User: A leucine flanked by an aspartate and an alanine lies on a long helix of the flagellar FliJ protein from Xylophilus. How does this minibinder meet it?

The target: MVNALHGGLQVAIDLATRQRDQAAAQLSQARSAERGAQEQLDQLQTYAAEAESRWTLQAQVQASPELMQHHYQFMARLYQTVEMQRGVMAQHARQMNACALRLRDTELRLGSLQKVVARKHLEAERLQARRDQKDVDEFAAVQMRRLAAAPAFGGED

The starting binder: MTRRELARALRKLIRRFARGDGRSGADRVERAAQELFGRLDADELDTVEREVRRFRRRARRDPDRSGFDAEEAEAFVDFLLHSINQARRR

Computed backbone of the complex, before any changes:
């Protein structure tokens, strides 16, 4: 209602808002992907700990060279998979940081544009107030001139 | 796309922004920008970025001829540069 700006600046604010919202959505998606990858890492670490525990107990009863070698090779592959998943986690951390920086950038741009609009609105209000005061002063001056003609009051044609 | 074609497409996009008609204007400008920049390779994106910066220089030098006030032109240039960078990251 009181928005004195139309056309370009309002469109620019809408565009900047969309870019901020898009960046926020990208960050949210990156965080969700990171949470999923973390859950996979947690599951792998838990499975590896359980597998190692089961083997330790079983080896006390039956331990042949072939079984020991098979277990060692299996656990080595499992720990290697855990390390690969840690690399995936590092990729997610980098992506989240990049998305966070882009969001901050769009928020700063939107905020700066909003400050421009606020300044223009305040300037328009101040200008209107000065014009309103000038109109009041001019009306009073006209009334004073009419009253100053009092010697000819009522006889002036 | 040649430089001349990119410049023509950019001028069309700038005219869409200048005609801003409230609520639907941002949708049309954003869609048009995404369609244009999304089809460009890295060299074409560099070319259109140079055209955007040329537009900014002209708008700063002679605001009355740009069709915008100075702050509108700067805001739209910022949008265009951001959109170009977004397209590069794809």
């Amino acid at each position: 209602m009181v928005n004195a700006l139309h056309g370009g600046l309002q469109v620019a604010i809408d565009l900047a808002t969309r870019q901020r919202d898009q960046a926020a959505a990208q960050l949210s998606q990156a965080r969700s992907a990171e949470r999923g990858a973390q859950e996979q890492l947690d599951q792998l670490q838990t499975y590896a700990a359980e597998a190692e525990s089961r083997w330790t107990l079983q080896a006390q009863v039956q331990a042949s060279p072939e079984l020991m070698q098979h277990h060692y090779q299996f656990m080595a592959r499992l720990y290697q998979t855990v390390e690969m998943q840690r690399g995936v986690m590092a990729q997610h951390a980098r992506q989240m940081n990049a998305c966070a920086l882009r969001l901050r950038d769009t928020e700063l741009r939107l905020g700066s544009l909003q400050k421009v609009v606020a300044r223009k609105h305040l300037e328009a209000e101040r200008l209107q107030a000065r014009r309103d005061q000038k109109d009041v002063d001019e009306f009073a001056a006209v009334q004073m001139r009419r009253l100053a003609a009092a010697p000819a009051f009522g006889g002036e044609d | 796309m040649t430089r001349r074609e990119l410049a023509r497409a950019l001028r069309k996009l700038i005219r869409r922004f200048a005609r801003g008609d409230g609520r639907s204007g941002a949708d049309r400008v954003e869609r048009a920008a995404q369609e244009l920049f999304g089809r460009l390779d890295a060299d074409e994106l560099d070319t259109v970025e140079r055209e955007v910066r040329r537009f900014r220089r002209r708008a700063r030098r002679d605001p009355d001829r740009s069709g915008f006030d100075a702050e509108e032109a700067e805001a739209f240039v910022d949008f265009l540069l951001h959109s170009i960078n977004q397209a590069r990251r794809r």

Advisor: That is the target's Leu15, covered by the binder's Ala26, Val29, Phe76 and Phe79. The binder's fourth helix also runs along a second target helix, from Arg102 to Lys120. All structures here are predictions, and effects on binding are read from them, not measured.

User: What happens with A26S and F76Y?

Advisor: The design comes out far behind in the prediction. Ala26, in the binder's second helix, rests against the target's Asp14, Leu15 and Arg18; serine touches Val11 and Leu15 and hydrogen-bonds to Arg18. Binder position 76 leaves Leu15 for Gly8, and the pose shifts. Adding hydroxyls beside a greasy leucine may be costly, though neither mutation is isolated.

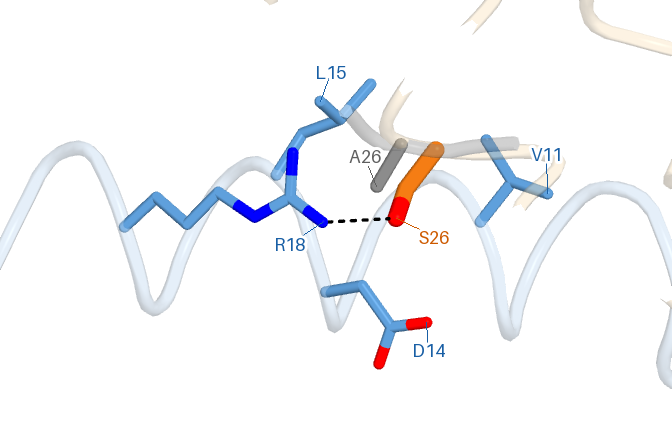
A26S near the target's Val11, Asp14, Leu15 and Arg18, with the old side chain gray, the new one orange and target residues blue. Dashes in these pictures mark polar contacts in a single prediction; the discussion ignores those that don't recur across predictions.

User: And D27N with H82R?

Advisor: This falls far behind the starting design, with no reliable complex predicted. Asparagine lacks the charge for the binder's Asp27 salt bridge to the target's Arg18. The binder's His82 lies against the target's Gln19 and Arg109, where another arginine could be repelled.

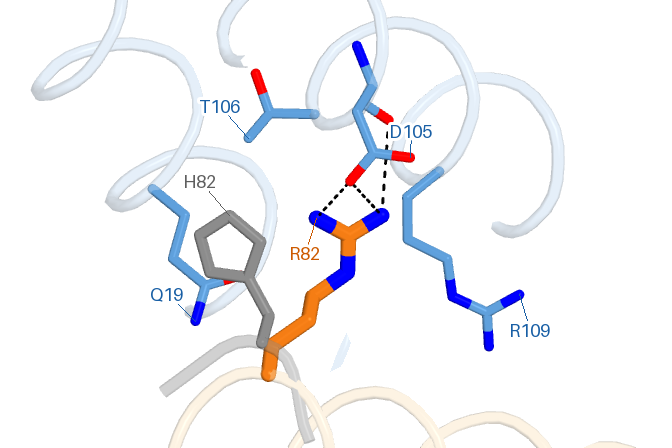
H82R with the target's Gln19, Asp105, Thr106 and Arg109.

User: How about H82T and Q86R, both in the fourth helix?

Advisor: The pair comes out ahead in the prediction, and both mutations enter the template, the best design so far. Thr82 keeps histidine's contact with the target's Gln19 and hydrogen-bonds to Arg102. Arg86 hydrogen-bonds to the target's Gln22, which glutamine only grazed. The pose shifts: the binder's Asp78 pairs with the target's Arg102, and its Glu74 and Ala75 reach Arg109, while its second helix loses some contact. The smaller threonine may allow this resettling, but the credit cannot be divided.

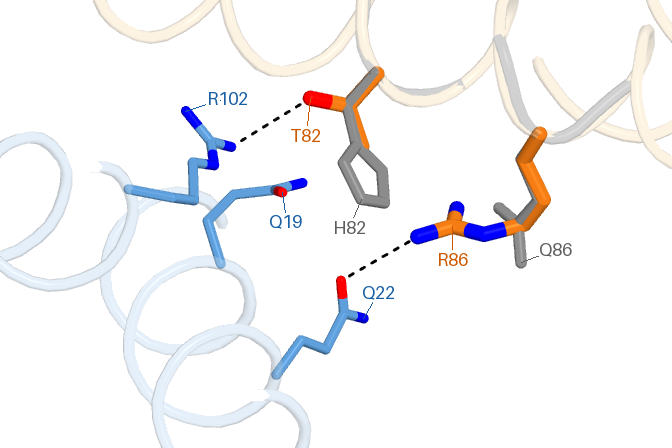
H82T and Q86R with the target's Gln19, Gln22 and Arg102, the old binder overlaid on the new pose.

User: What do F17L and R58E do?

Advisor: They finish about level with the template, which stays. Phe17, in the binder's first helix, covers the target's Gly8, Val11 and Ala12, whereas leucine only brushes that area. The binder's Phe76 picks up Val11 and Ala12, perhaps compensating. Position 58, in the third helix, stays off the interface.

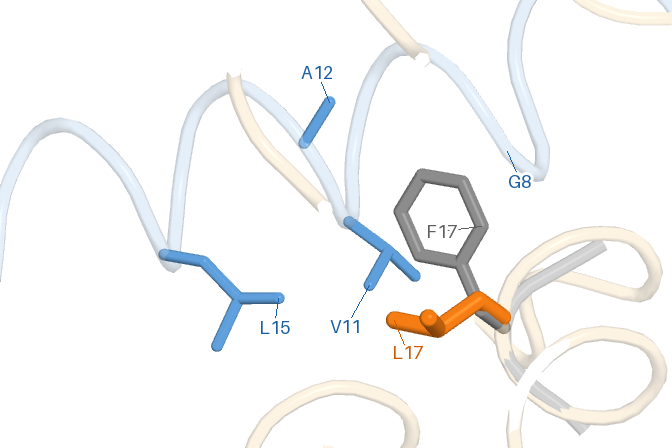
F17L with the target's Gly8, Val11, Ala12 and Leu15.

User: And A59V with F68E?

Advisor: The prediction puts this design behind. Neither binder position has a lasting target contact beforehand, and Val59 gains none. Glu68, in a loop, reaches the target's Val116 and forms salt bridges with Arg119 and Lys120. However, the binder's Asp69 loses Lys120 and its Asp78 loses Arg102, so the new charge pairs seem to come at the expense of existing ones.

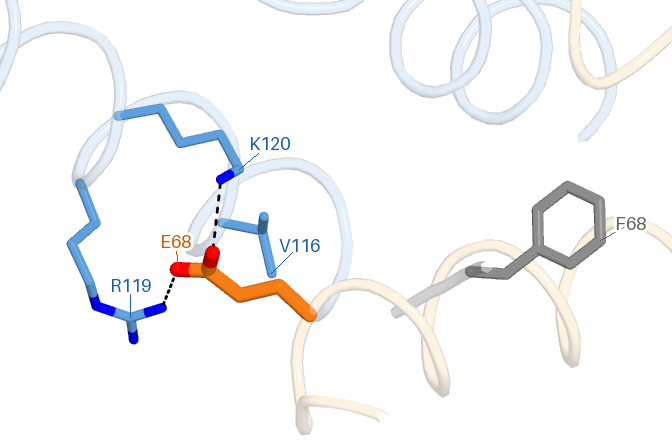
F68E with the target's Val116, Arg119 and Lys120, the old binder overlaid on the new pose.

User: Where do I14V and E71M land?

Advisor: Far behind the template in the prediction. Binder position 14 does not engage the target with either side chain. Glu71, early in the fourth helix, lies against the target's Ser112 and Val116; methionine trades Val116 for Leu113. The binder also loses Asp69's bridge to Lys120 and the contacts of Phe17 and Glu72 with Gly8, suggesting a looser fit in both places.

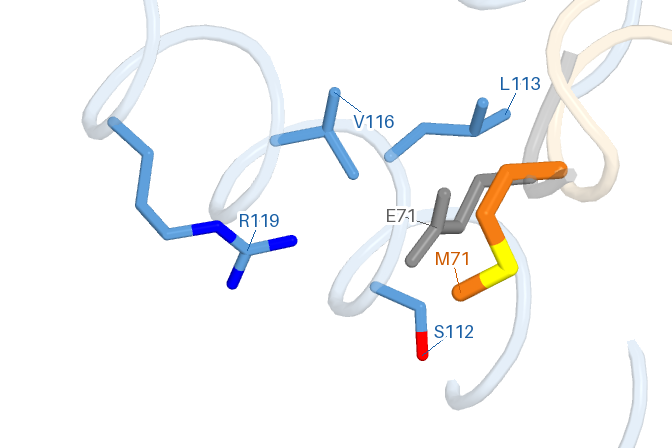
E71M with the target's Ser112, Leu113, Val116 and Arg119.

User: What if E71M comes with R89A instead?

Advisor: That also comes out behind, though less severely. Met71 keeps glutamate's contacts with the target's Ser112 and Val116, and binder position 89 is clear of the target before and after. Asp69's bridge to the target's Lys120 goes again. Methionine is common to both setbacks, so an acid may better suit this positively charged neighborhood.

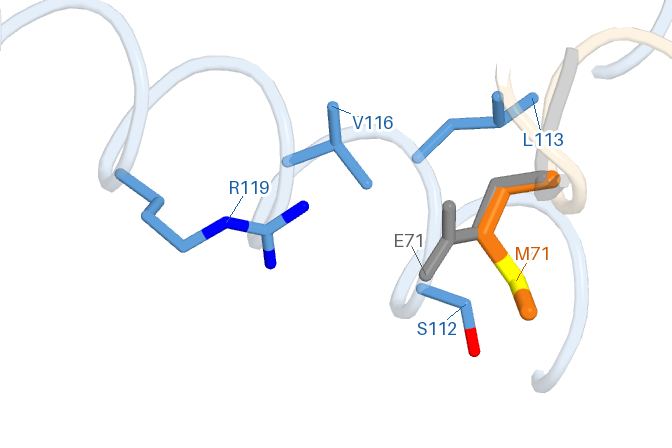
E71M beside the target's Ser112, Leu113, Val116 and Arg119.

User: And E71R with F79Y?

Advisor: The prediction is roughly a tie, so the template holds. Arg71 keeps the contacts with the target's Ser112 and Val116, despite approaching the like-charged Arg119. Tyr79 covers the target's Leu15 as phenylalanine does. The Asp69 bridge is lost here too, so neither that loss nor charge at binder position 71 fully explains the methionine results.

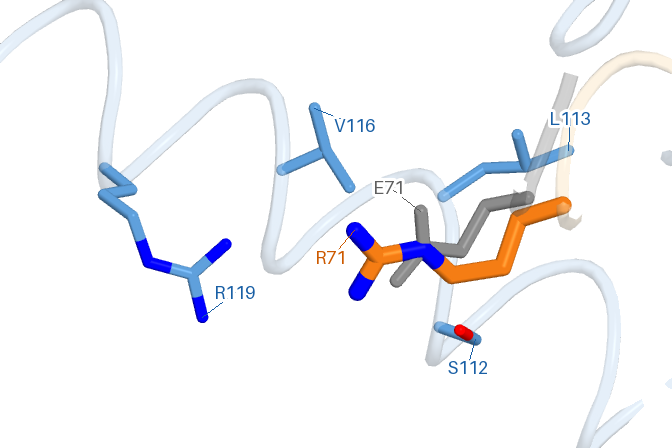
E71R with the target's Ser112, Leu113, Val116 and Arg119.

User: How do F17W and G25H fare?

Advisor: They come out far behind, and the prediction cannot place the binder with confidence. In the template, Phe17 fits against the target's Gly8, Val11 and Ala12, while Gly25 skims Val11. Both replacements add bulk, which may crowd this close approach.

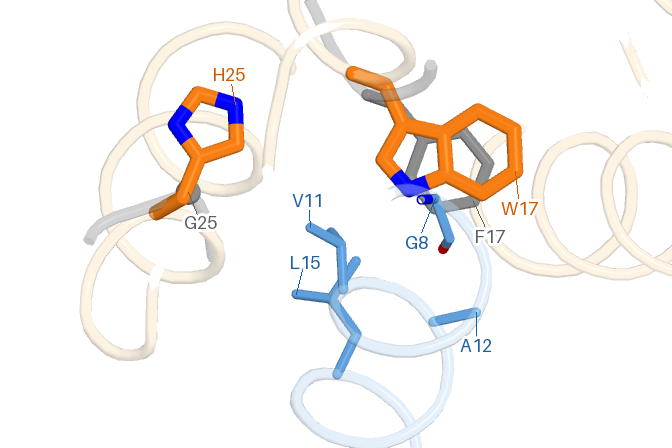
F17W and G25H with the target's Gly8, Val11, Ala12 and Leu15.

User: What about E72Q and F79L?

Advisor: This pair ends far behind, without a trustworthy predicted complex. The binder's Glu72 lies against the target's Gly8 and Leu9, hydrogen-bonding to the Leu9 backbone, and its Phe79 covers Leu15. Glutamine keeps nearly the same shape, while leucine gives up the broad ring. I suspect the lost ring, but the two are not separated.

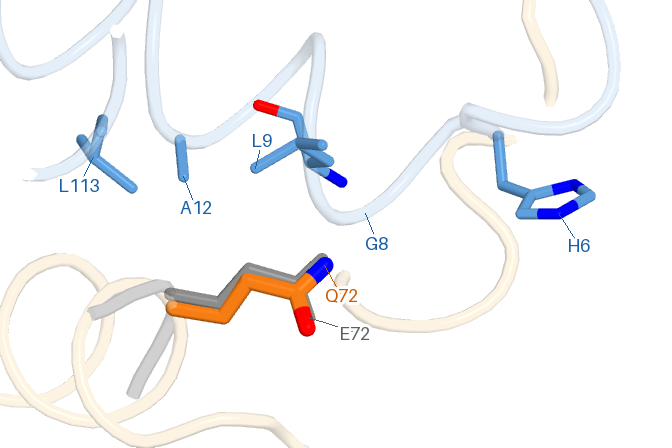
E72Q with the target's His6, Gly8, Leu9, Ala12 and Leu113.

User: And G20H with T82N?

Advisor: The prediction leaves them far behind. His20, in a binder loop, only grazes the target's Gly7, Gly8 and Val11, as glycine does. Asn82 hydrogen-bonds to the target's Gln22, giving up threonine's contacts with Gln19 and Arg102. The binder's Asp78 also loses its Arg102 bridge, so threonine may help hold this polar network together.

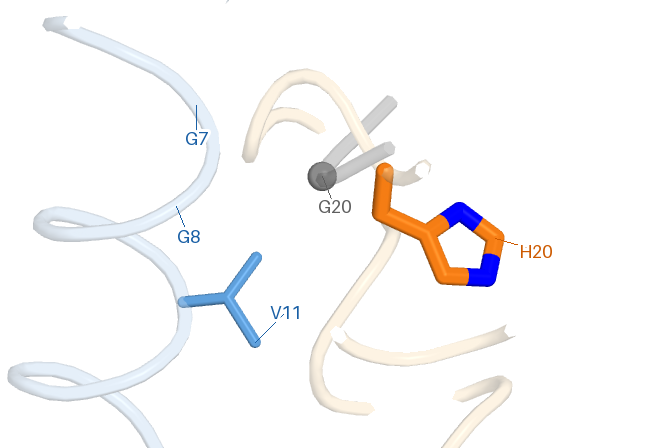
G20H with the target's Gly7, Gly8 and Val11.

User: What comes of I14V with E72A?

Advisor: This design comes out ahead in the prediction and becomes the template. Val14 stays away from the target. Ala72 gives up glutamate's Gly8 contact and backbone hydrogen bond but still touches the target's Leu9, and the binder's Asp69 gains contact with Val116. A small nonpolar residue may suit that leucine better than a partly buried charge. I14V also appears in a losing design, which points toward E72A without proving it.

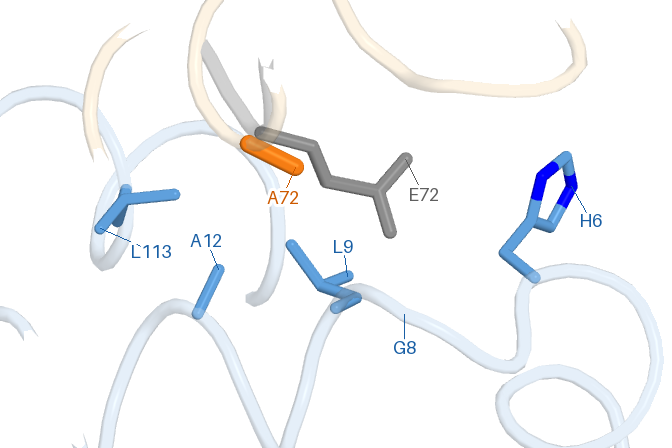
E72A with the target's His6, Gly8, Leu9, Ala12 and Leu113.

User: How does this template take F17L and F68E?

Advisor: It drops far behind, and no dependable pose is predicted. Leucine removes the ring covering the target's Gly8, Val11 and Ala12. Phe68 has no lasting target contact, but replacing it with an acid could disturb the binder's own core.

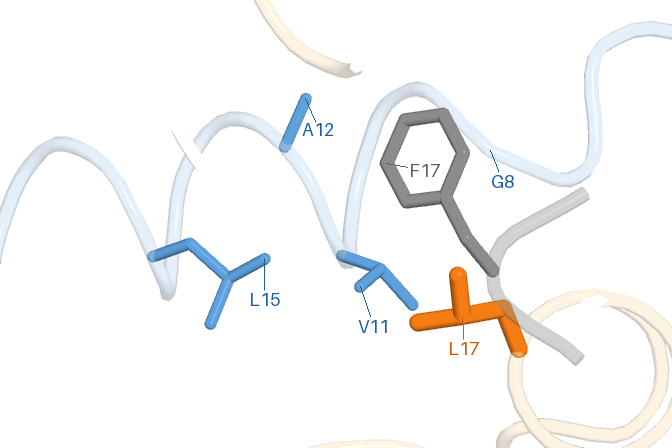
F17L with the target's Gly8, Val11, Ala12 and Leu15, the variant overlaid on the earlier design's pose.

User: And R11E with F17L?

Advisor: These come out far behind in the prediction. Binder position 11, in the first helix, is off the interface either way. Leu17 again only brushes the patch that phenylalanine covers, and the binder's Phe76 takes up the target's Gly8, Val11 and Ala12. A similar arrangement ties on the earlier template, so contacts alone do not explain the drop.

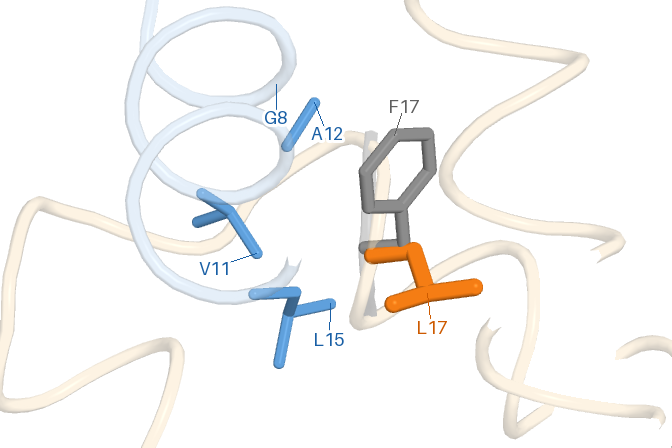
F17L beside the target's Gly8, Val11, Ala12 and Leu15.

User: What about R11E with F68E?

Advisor: Behind is where the prediction puts them, though less far than either pairing with F17L. Glu11 makes no lasting contact. Unlike phenylalanine, Glu68 touches the target's Val116 and bridges to Lys120, but the binder's Asp69 loses those very contacts. The neighboring acids appear to compete.

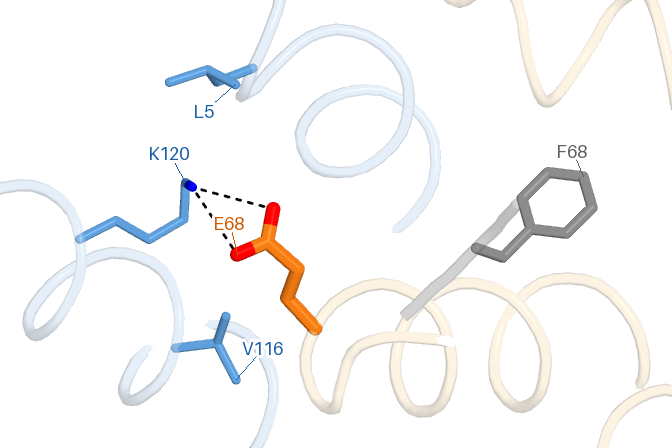
F68E with the target's Leu5, Val116 and Lys120, the old binder overlaid on the new pose.

User: And A18Q with E71F?

Advisor: The design comes out behind in the prediction. The binder's Ala18 makes a backbone-to-backbone hydrogen bond with the target's Gly8, while glutamine merely grazes Gly7 and Gly8. Phe71 touches the target's Ser112, Leu113 and Val116, just as glutamate does in this template. The binder's Phe17 also slips off Gly8, so the larger residue at 18 may loosen this corner.

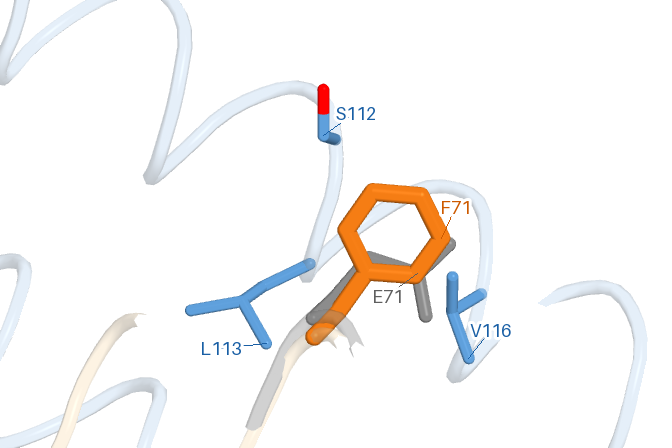
E71F with the target's Ser112, Leu113 and Val116.

User: Which design is best overall?

Advisor: The one carrying I14V, E72A, H82T and Q86R. It comes out far ahead of the start, with a confidently predicted interface.

Its sequence: MTRRELARALRKLVRRFARGDGRSGADRVERAAQELFGRLDADELDTVEREVRRFRRRARRDPDRSGFDAEAAEAFVDFLLTSINRARRR

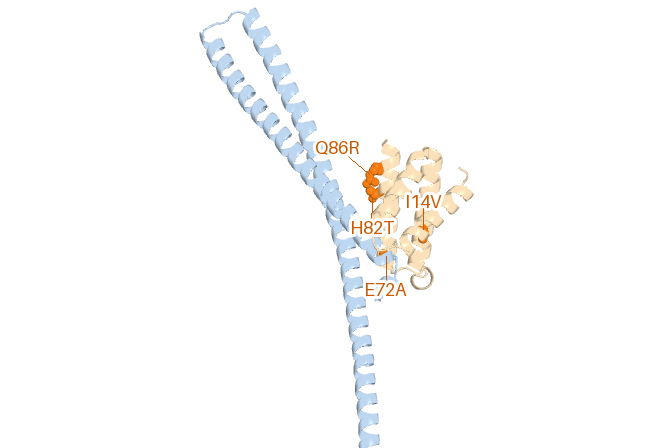
The final complex, with the target pale blue, the binder pale orange and side chains that differ from the start as orange spheres.

User: So what does this target want from a binder?

Advisor: The predictions favor nonpolar cover for the target's stretch from Gly8 to Leu15. On the binder, that means phenylalanine at 17, an aromatic ring at 79, and small residues at 18, 26 and 72.

Around that patch, they favor acids facing the target's positive charges: Asp27 and Glu30 for Arg18, Glu74 and Asp78 for Arg109, Asp78 also for Arg102, and Asp69 for Lys120. The binder's Thr82 and Arg86 add hydrogen bonds to the target's Arg102 and Gln22. Glu71 lies along the target's Ser112, Leu113 and Val116, and no design replacing it comes out ahead.

Since the mutations come in pairs, the cautions are tentative. The predictions disfavor extra bulk near the target's Gly8 and Val11, hydroxyls at binder positions 26 and 76 together, a competing acid at 68, large nonpolar residues at 71, and arginine or asparagine at 82.